Designing a minibinder against a DUF1795 domain-containing protein from Ignatzschineria

The binder covers a largely hydrophobic surface of the target, where strands lie beside a helix, with loops and several acidic side chains around the rim. The target is a DUF1795 domain-containing protein from Ignatzschineria, possibly a single domain of it, and the binder is a helical protein of 79 residues. Every structure and every effect on binding described here is computed rather than measured.

Target sequence: MNKLLKATIALGAMMILAACGDSLQSVAPQDQLFTMKISEQFQDVMDKKDAIVAVRLEGAPAENITLLQAKEGDIEKDILYAVTIDLPEGVVITLPEFEEVMNEQMDAINEIVDFKVTPVKGSETQINYIAETRLNNVPYYEYCRIAVEEQITTICMGTTNDTKGAEAAINSIQFKK

Starting binder sequence: SRNYSFHLLLEALIVSKAAEVKGHDDVYDQYKELIKVLRDSDDDEEIKETWKEFLRKVYKAFNIDVSEEDIDEFVESLL

In silico complex, binder last:
């Protein structure tokens, strides 16, 4: 039971570990409202914000984008973004009130093929949603968190083929106290 | 087809709630009509007119002077 057998077992273990998944990094938006864990393949592309908004995030308020990441830094691949909108003084929107309106809004959006809203366990101010859209005629899934508090924060990771990674990323979100 | 972003409609909701805080509940009623029209209508002129009526109520609620020309220009930009 010699050097060659030990080397073979060690190489096999390394290949198994590499196949189990990507390494993760922690990222935060410019306003530092939360942290989340995402694949290390994602890179900050805020310097390309105007190009991305024009073709991928049509209608998103560019001045309110606080996080913008793309897989491999490629704006034509998977996009992670966050938008934060302050509520005017005296305006209060509760999560049940927001959910009711959001369902009507989503039905009014032609580009959404299907969507599903799910609760965030233990939260009275947050929901998750999943939207199916199209990107170049291929299904594109957006996994989103919405927090309805003093601000409305929307965090979405879209993907064509890594829905498990997108869901895990959204579920890793931790809002700062 | 017509494309109504989530964030545009969210801003319309927030403005409607702000008008409600100022005692102008009719703005939120008009927001609900706008969403219904956006969901159900294929008539571009109906959609444009519903947007204009919403904006008129918003500007009135906040005492903002705007011309019909400015409202028309904004609504055309939403296409």
């Amino acid at each position: 039971m010699n050097k060659l057998l030990k080397a073979t077992i060690a190489l096999g273990a390394m290949m198994i570990l590499a196949a189990c998944g990507d390494s993760l990094q922690s990222v935060a938006p410019q306003d530092q409202l939360f942290t989340m864990k995402i694949s290390e393949q994602f890179q900050d592309v805020m310097d390309k914000k105007d190009a991305i908004v024009a073709v991928r995030l049509e209608g998103a308020p560019a001045e309110n984008i606080t996080l913008l990441q793309a897989k491999e830094g490629d704006i034509e691949k998977d996009i992670l973004y966050a938008v934060t909108i302050d509520l005017p003084e005296g305006v209060v929107i509760t999560l049940p009130e927001f959910e009711e309106v959001m369902n009507e809004q989503m039905d009014a959006i032609n580009e959404i093929v299907d969507f599903k809203v799910t609760p965030v366990k233990g939260s009275e101010t947050q929901i998750n949603y999943i939207a199916e859209t199209r990107l170049n005629n291929v299904p594109y899934y957006e996994y989103c968190r919405i927090a309805v508090e003093e601000q409305i924060t929307t965090i979405c990771m879209g993907t064509t083929n890594d829905t498990k990674g997108a869901e895990a990323a959204i579920n890793s979100i931790q809002f700062k106290k | 087809s017509r494309n109504y972003s989530f964030h545009l409609l969210l801003e319309a909701l927030i403005v409607s709630k702000a008008a409600e805080v100022k005692g102008h509940d009719d703005v939120y009623d008009q927001y609900k009509e706008l969403i219904k029209v956006l969901r159900d209508s294929d008539d571009d002129e109906e959609i444009k007119e519903t947007w204009k009526e919403f904006l008129r109520k918003v500007y009135k609620a906040f005492n903002i002077d705007v011309s019909e020309e400015d409202i028309d220009e904004f609504v055309e930009s939403l296409l």

At the outset, the binder's first helix lies across this surface, with Phe6, Leu10 and Ile14 against nonpolar target residues such as Phe98 and Ile152. Its second helix meets the target's helix around Glu104 and Gln105. Below, residues numbered 50 or lower belong to the binder, and those numbered 58 or higher to the target. Each step alters the reference, meaning the best design so far, and is compared with it.

Step 1. Leu8His replaces a first-helix leucine that only grazes target Gly59. The change is predicted to strengthen binding, and this design becomes the reference. His8 has no steady contact of its own, but the binder shifts: Phe6 and Leu9 gain target Val101, while Phe6 leaves Ile146 and His7 leaves Val83. The benefit may come from this repositioning, although the contacts do not show why histidine brings it about.

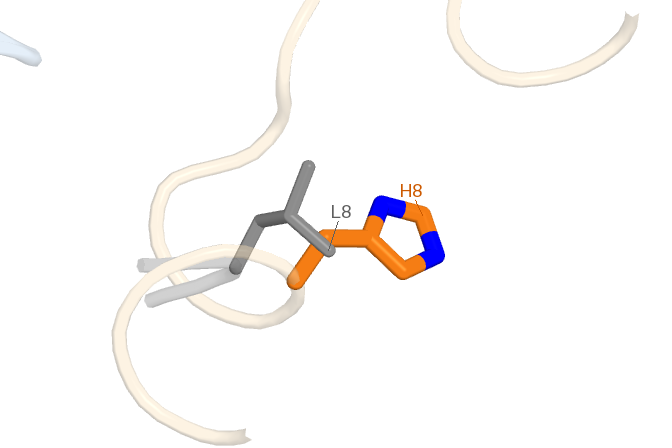
Leu8His, with the old binder laid onto the new pose, the old side chain gray and the new one orange; target residues, blue in the close-ups, are too distant to appear here. The close-ups each come from a single predicted structure, whose polar contacts are dashed; a bond that most other predictions lack is treated as absent in the text.

Step 2. Leu9Gly and Leu13Lys alter two first-helix leucines. Leu9 rests on target Val101 and Glu104, and Leu13 on Ile93, Glu97 and Val101. The pair is far inferior by the score and is discarded. The binder can no longer be placed with confidence, so no new contacts can be described. Glycine removes a side chain and tends to destabilize helices, while lysine brings a charge to a partly nonpolar site. Either could be responsible.

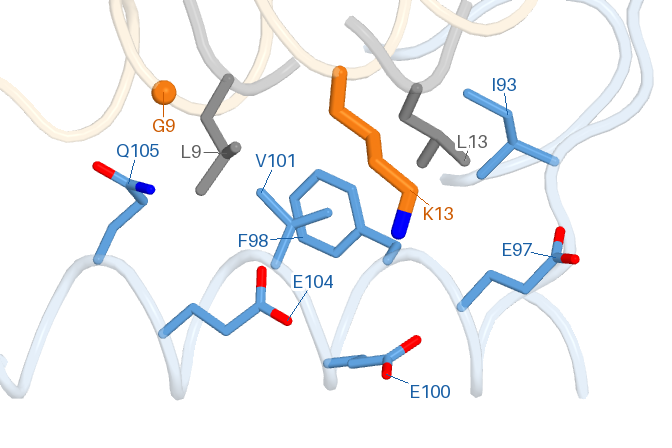
Leu9Gly and Leu13Lys, with target residues including Ile93, Glu97, Val101 and Glu104.

Step 3. Leu9Thr puts a smaller, more polar residue in place of the leucine on target Val101 and Glu104. Predicted binding is essentially unchanged, and the reference stands. Thr9 keeps Val101 and touches Gln105, while binder Ile35 picks up Glu104. Position 9 apparently does not need the full bulk of leucine.

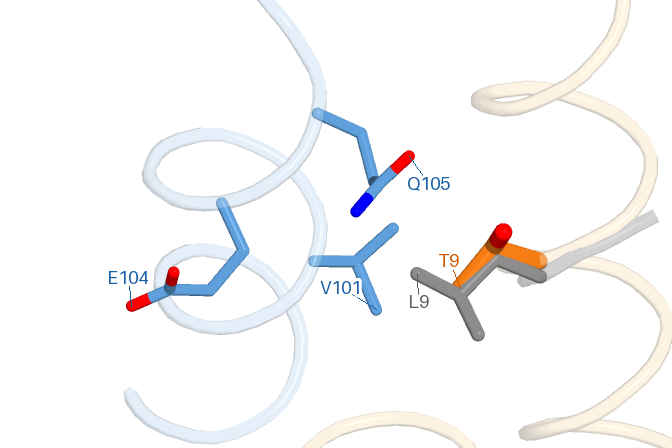
Leu9Thr, with target Val101, Glu104 and Gln105.

Step 4. His7Arg and Lys17Glu change two more positions on the first helix. His7 lies against target Ala60 and Pro61, while Lys17 touches Val91 and forms a salt bridge with Glu97. Together they are predicted to weaken binding, so neither is kept. Arg7 merely brushes Gly59. Glu17 lies on Val91 and Ile93 but brings its negative charge close to Glu97. Lost packing and repulsion are both plausible causes.

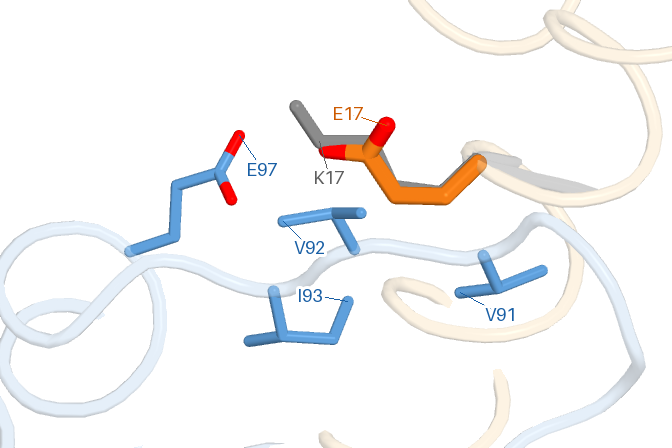
Lys17Glu, with the old binder laid onto the new pose, beside target Val91, Val92, Ile93 and Glu97.

Step 5. Val21Asp changes a first-helix residue that sits on target Val91, and Leu38Ala shortens a second-helix residue that sits on Glu104. By the score, the result is inferior, and it is dropped. Asp21 touches Gly90 instead, Ala38 scarcely reaches Ala108, and the binder shifts so that Phe6 and Leu9 lose Val101. Removing nonpolar surface from both helices probably loosens the fit.

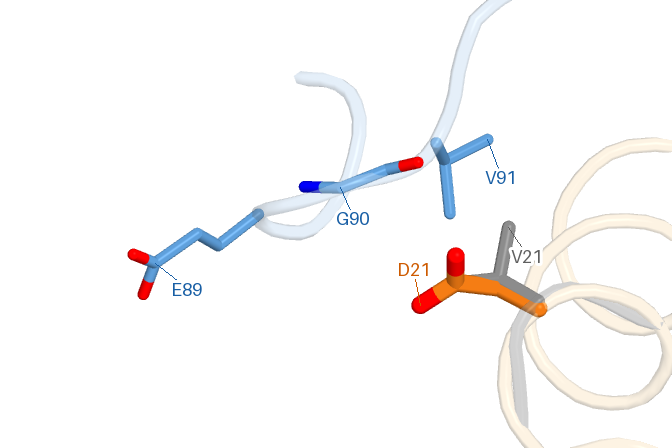
Val21Asp, with the old binder laid onto the new pose, beside target Glu89, Gly90 and Val91.

Step 6. Tyr4Leu falls in the binder's opening loop, where Tyr4 makes a backbone hydrogen bond to target Gln105. The score hardly moves, and tyrosine stays. Leu4 makes the same bond, as one would expect of an interaction that uses the main chain.

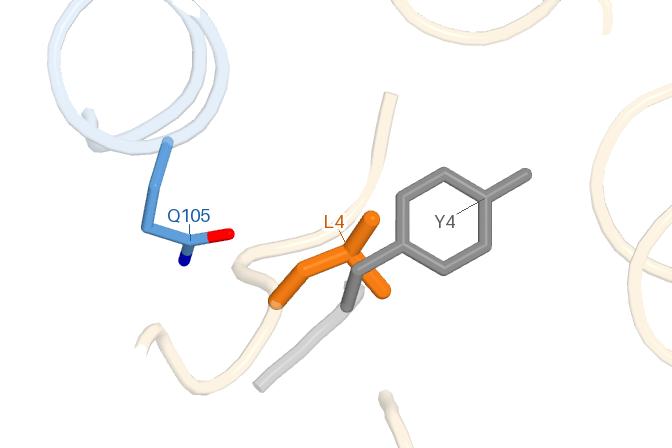
Tyr4Leu, with target Gln105.

Step 7. His7Phe and Leu13Tyr place aromatic rings on the first helix. His7 touches target Ala60 and Pro61, and Leu13 touches Ile93, Glu97 and Val101. This design is superior by the score and becomes the reference. Phe7 now spans Gly59, Ala60 and the strand residues Tyr81, Val83 and Thr154. Tyr13 retains Ile93 and Val101 and adds a hydrogen bond to Glu97. The binder also shifts, giving Tyr4 and Ser5 hydrogen bonds to the target backbone at Ala108 and Glu58, while Phe6 loses Phe98, Val101 and Gln105. Both rings seem to suit their sites, one mostly nonpolar and the other nonpolar with an acidic edge, but their contributions cannot be separated.

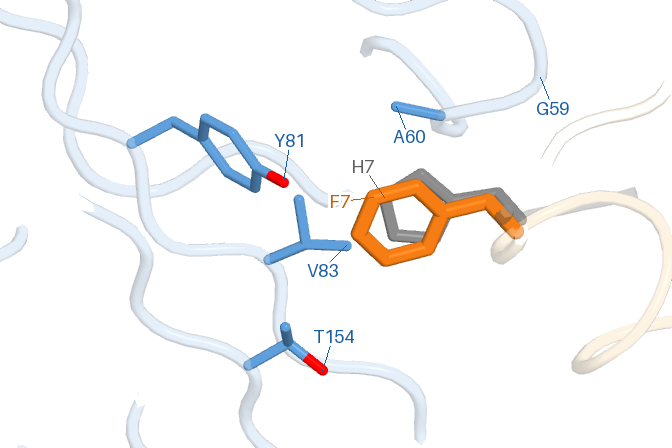
His7Phe, with the old binder laid onto the new pose, beside target Gly59, Ala60, Tyr81, Val83 and Thr154.

Step 8. Phe6Tyr adds a hydroxyl to the ring on target Met106, and Glu11Gln neutralizes a first-helix residue on Pro61. The design scores about level with the reference and is not adopted. Tyr6 keeps Met106 and hydrogen bonds to Thr154, while Gln11 keeps Pro61 and bonds to the backbone of Gly59. New hydrogen bonds may bring little because polar groups must give up water to form them.

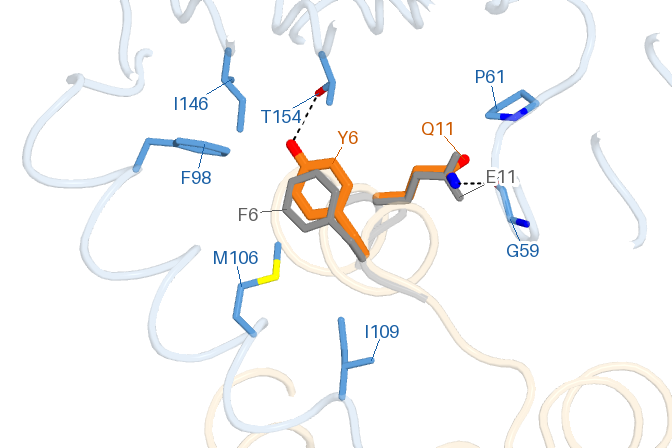
Phe6Tyr and Glu11Gln, with target residues including Gly59, Pro61, Met106 and Thr154.

Step 9. Ser5Phe is combined with Phe6Tyr. The loop residue Ser5 bonds to the backbone of target Glu58, and Phe6 rests on Met106. The combination is predicted to weaken binding and is set aside. Tyr6 behaves as in step 8, but Phe5 trades the bond for packing on Ile109, and Tyr4 loses both Ile109 and its bond to Ala108. Since Tyr6 was tolerated earlier, the likelier cause is a bulky residue at position 5 rearranging the loop.

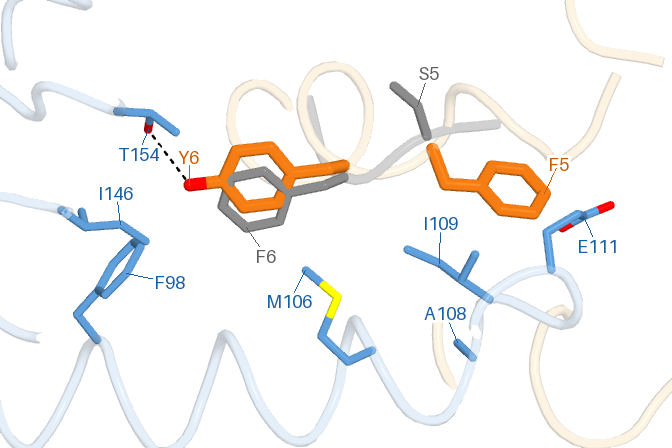
Ser5Phe and Phe6Tyr, with target residues including Met106, Ala108, Ile109 and Thr154.

Step 10. Ser5Thr adds a methyl group to the serine bonded to the backbone of target Glu58. No appreciable change in binding is predicted, and serine remains. Thr5 preserves the bond and also packs against Glu58, suggesting that either small hydroxyl-bearing residue will serve.

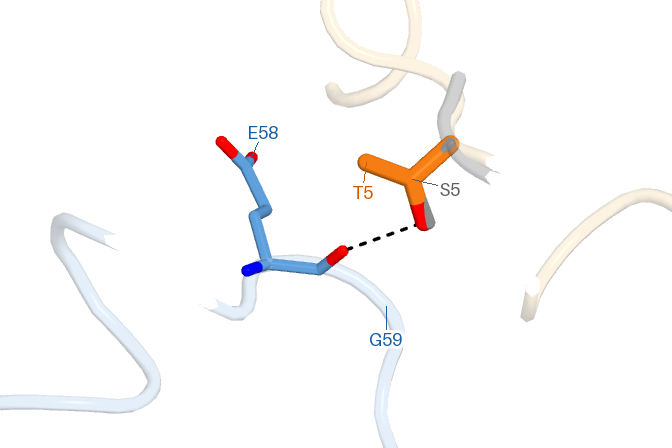
Ser5Thr, with target Glu58 and Gly59.

Step 11. Phe7Asn and Tyr31Ala each remove a ring. Phe7 covers target Gly59, Ala60, Tyr81, Val83 and Thr154, while Tyr31, on the second helix, hydrogen bonds to Gln105. The changes are predicted to weaken binding greatly, and both are rejected. Asn7 reaches only Gly59 and Ala60, and Ala31 makes no lasting contact. Uncovering the strands probably costs much, although the lost tyrosine may matter as well.

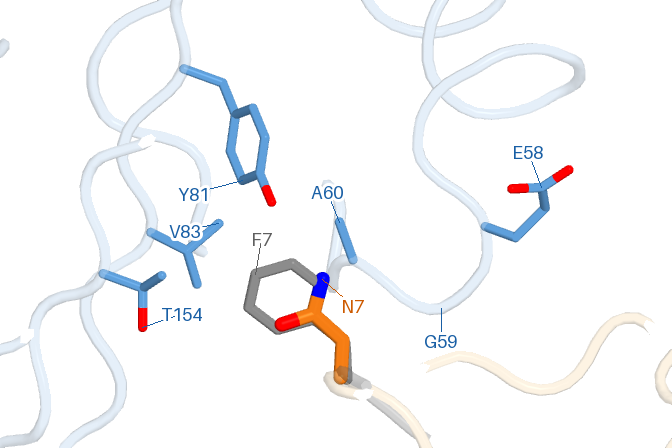
Phe7Asn, with target residues including Gly59, Ala60, Tyr81, Val83 and Thr154.

Step 12. Phe7Val, Leu10Tyr and Glu11Lys remodel the middle of the interface. Phe7 spans the target's loop and strands as before, Leu10 lies on Phe98 and Ile152, and Glu11 on Pro61. The variant proves inferior by the score and goes no further. Val7 touches only Pro61 and Val83. Tyr10 keeps the leucine's partners and adds Ile85 and hydrogen bonds to Gln105 and Thr154, while Lys11 pairs with Glu63 and bonds to Asn64. Elsewhere, Lys17 loses its salt bridge, Val21 loses Val91 and Ile35 loses Glu104. The added polar contacts apparently do not repay these losses and the missing ring at position 7.

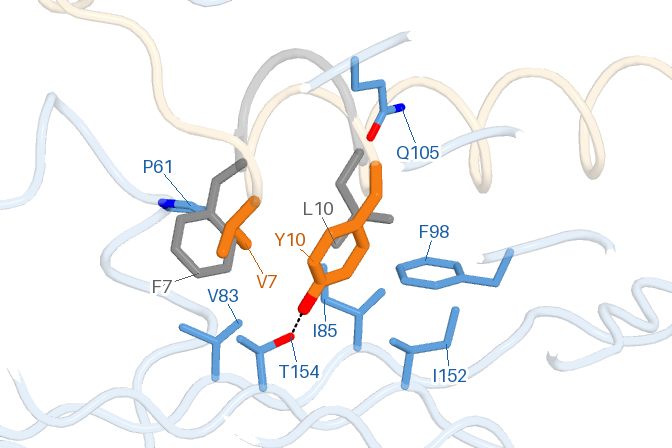
Phe7Val and Leu10Tyr, with target residues including Pro61, Val83, Phe98, Ile152 and Thr154.

Step 13. Phe6Trp enlarges the ring on target Met106. It comes with Asp25Pro in the second helix and Thr50Val in the third, at positions with no steady target contact. The set is predicted to strengthen binding, and all three changes enter the reference. Trp6 packs between the target's helix and strands, touching Phe98, Met102, Gln105, Met106, Ile109, Ile146 and Thr154, and hydrogen bonds to Gln105. Pro25 and Val50 remain away from the target. Fuller occupation of this hydrophobic site is the likeliest explanation, though the other changes could act through the binder's fold.

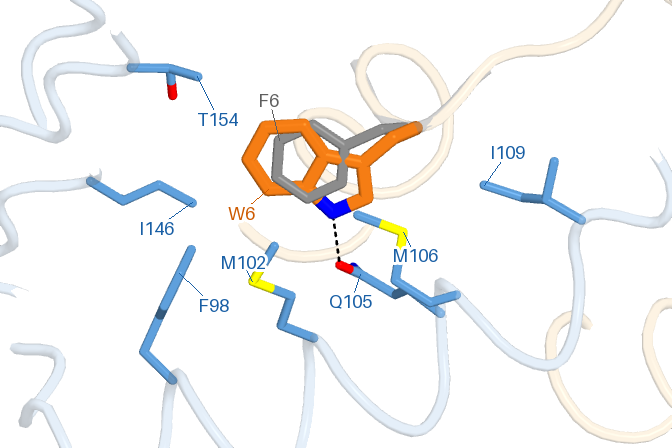
Phe6Trp, with target Phe98, Met102, Gln105, Met106, Ile109, Ile146 and Thr154.

Step 14. Asn3Lys, Ser5Tyr and Trp6Glu alter the opening loop and the start of the first helix. Asn3 grazes target Glu58, Ser5 bonds to its backbone, and Trp6 fills the site around Met106. The score places this design far below the reference, which is retained. Lys3 only brushes Glu58 and Glu111. Tyr5 moves to Ile109, and Tyr4 loses its bond to Ala108, as in step 9. Glu6 keeps Met106 and bonds to Tyr129, but sits near the like charge of Glu142. An acid in this hydrophobic site probably compounds the disturbance of the loop.

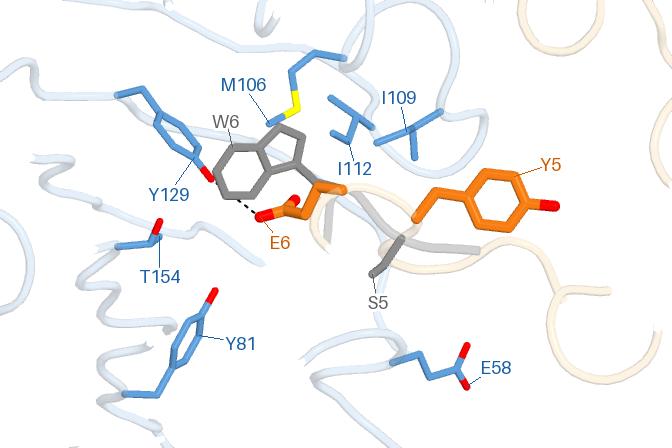
Trp6Glu and Ser5Tyr, with target residues including Glu58, Met106, Ile109 and Tyr129.

Step 15. Leu10Pro, Tyr13Leu and Leu38Ile are made together. Leu10 lies on target Phe98 and Ile152, Tyr13 lies on Ile93 and Val101 and bonds to Glu97, and Leu38 just reaches Ala108. Predicted binding weakens sharply, and none is carried forward. Pro10 touches Phe98, Val101 and Gln105 but not Ile152, Leu13 touches Ile93 and Glu97 without a hydrogen bond, and Ile38 has no steady contact. The binder shifts, breaking the loop's bonds to Glu58 and Ala108 and pulling Trp6 off Phe98. Proline, which cannot donate a backbone hydrogen bond within the helix, is the chief suspect.

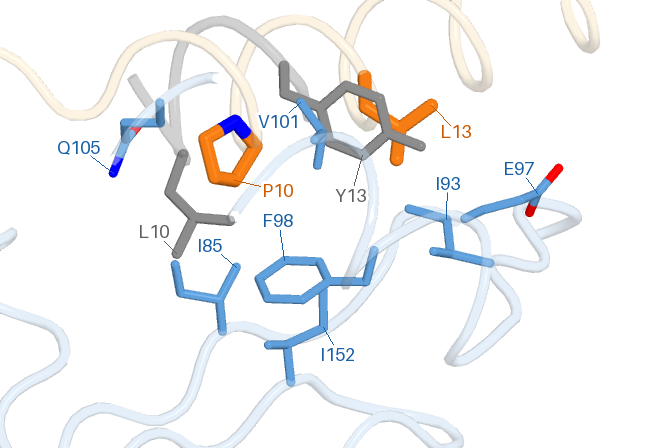
Leu10Pro and Tyr13Leu, with target residues including Ile93, Glu97, Phe98, Val101 and Ile152.

Step 16. Arg2Lys exchanges basic residues in the opening loop, where Arg2 lightly touches target Asn110 and Glu111. The two designs score alike, so arginine stays. Lys2 keeps the charge and the same glancing contacts, which probably contribute little.

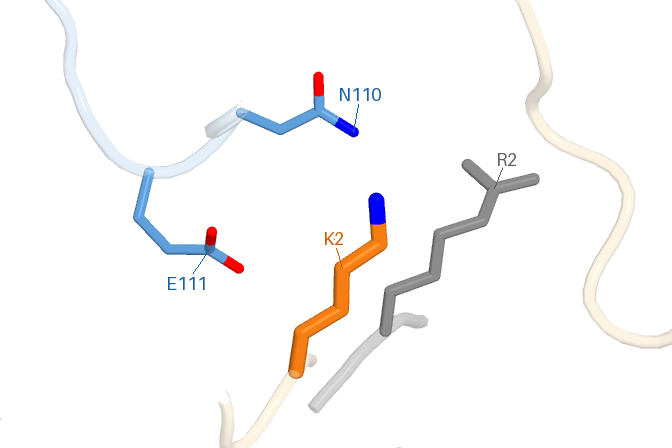
Arg2Lys, with target Asn110 and Glu111.

Step 17. Val21Phe enlarges the residue on target Gly90 and Val91. Binding is predicted to stay much the same, and the reference is kept. Phe21 lies on Glu89 and Gly90, and Lys17 loses its salt bridge to Glu97. This edge seems to accept a larger nonpolar group without rewarding it, and the salt bridge may be dispensable.

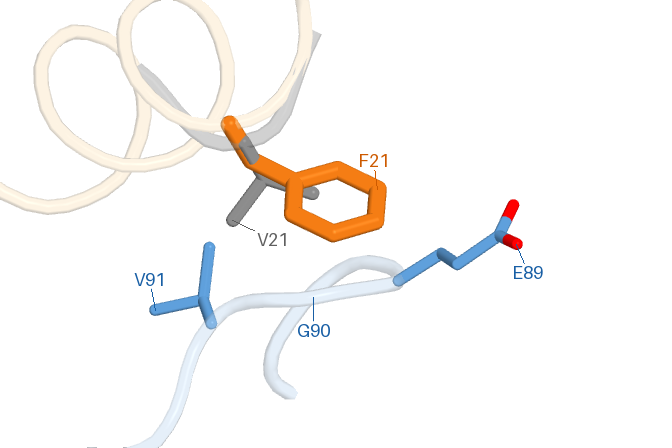
Val21Phe, with target Glu89, Gly90 and Val91.

Step 18. Tyr4Phe, Leu9Val and Glu11Asp each trim a side chain. Tyr4 bonds to the backbone of target Ala108, Leu9 packs against Gln105 and Ile109 and makes a backbone hydrogen bond to Gln105, and Glu11 skims Gly59 and Pro61. The outcome is inferior by the score, and the changes are dropped. Phe4, lacking the hydroxyl, loses its bond and only grazes Ile109. Val9 keeps Gln105 but loses Ile109, Asp11 makes no steady contact, and Ile35 leaves Glu104. Small losses probably add up. Positions 4 and 9 tolerated substitution in steps 6 and 3, but that was before the shift in step 7.

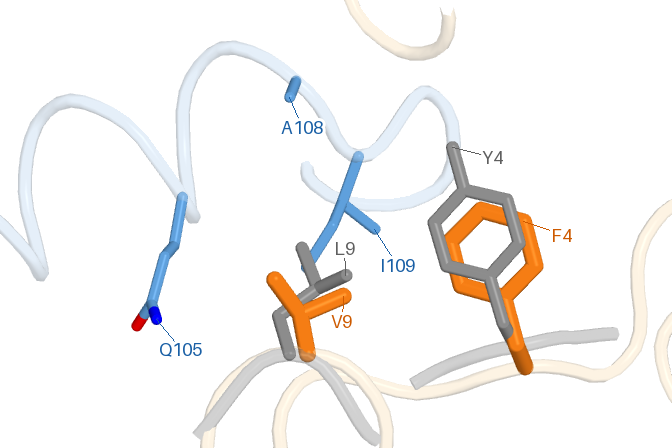
Tyr4Phe and Leu9Val, with target Gln105, Ala108 and Ile109.

The best design overall is that of step 13, carrying Phe6Trp, His7Phe, Leu8His, Leu13Tyr, Asp25Pro and Thr50Val. It is far superior to the starting binder by the score, and its interface is predicted with confidence.

Final binder sequence: SRNYSWFHLLEAYIVSKAAEVKGHPDVYDQYKELIKVLRDSDDDEEIKEVWKEFLRKVYKAFNIDVSEEDIDEFVESLL

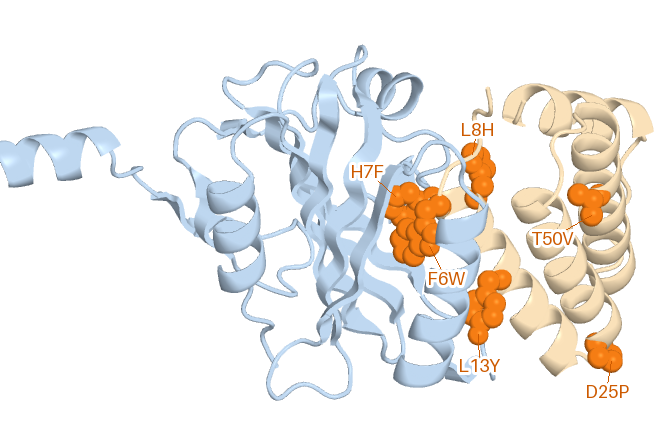
The final complex, with the target pale blue, the binder pale orange and the side chains that differ from the start shown as orange spheres.

Against this target, the predictions favor a helix that presents large hydrophobic side chains to the strands and the adjoining helix. They favor tryptophan at binder position 6, among target Phe98, Met102, Met106 and Ile146, and phenylalanine at position 7, over Tyr81 and Val83. Tyrosine suits position 13, where it covers Ile93 and Val101 and bonds to Glu97. Each of these arrived with other changes, so their individual worth is inferred. Leu10 and Ile14 complete the nonpolar face around target Ile152, and histidine is preferred to leucine at position 8 for reasons that remain unclear.

At the rim, the predictions favor serine or threonine at position 5 and a nonpolar residue at 21, with Tyr4 and Tyr31 retained for their hydrogen bonds to target Ala108 and Gln105. The features to avoid, all seen in combined changes, are acids at positions 6, 17 and 21, bulky rings at 5, smaller or charged replacements at 7, lysine at 13, and glycine or proline within the first helix. Added hydrogen bonds and salt bridges appear to be a poor substitute for covering the hydrophobic surface.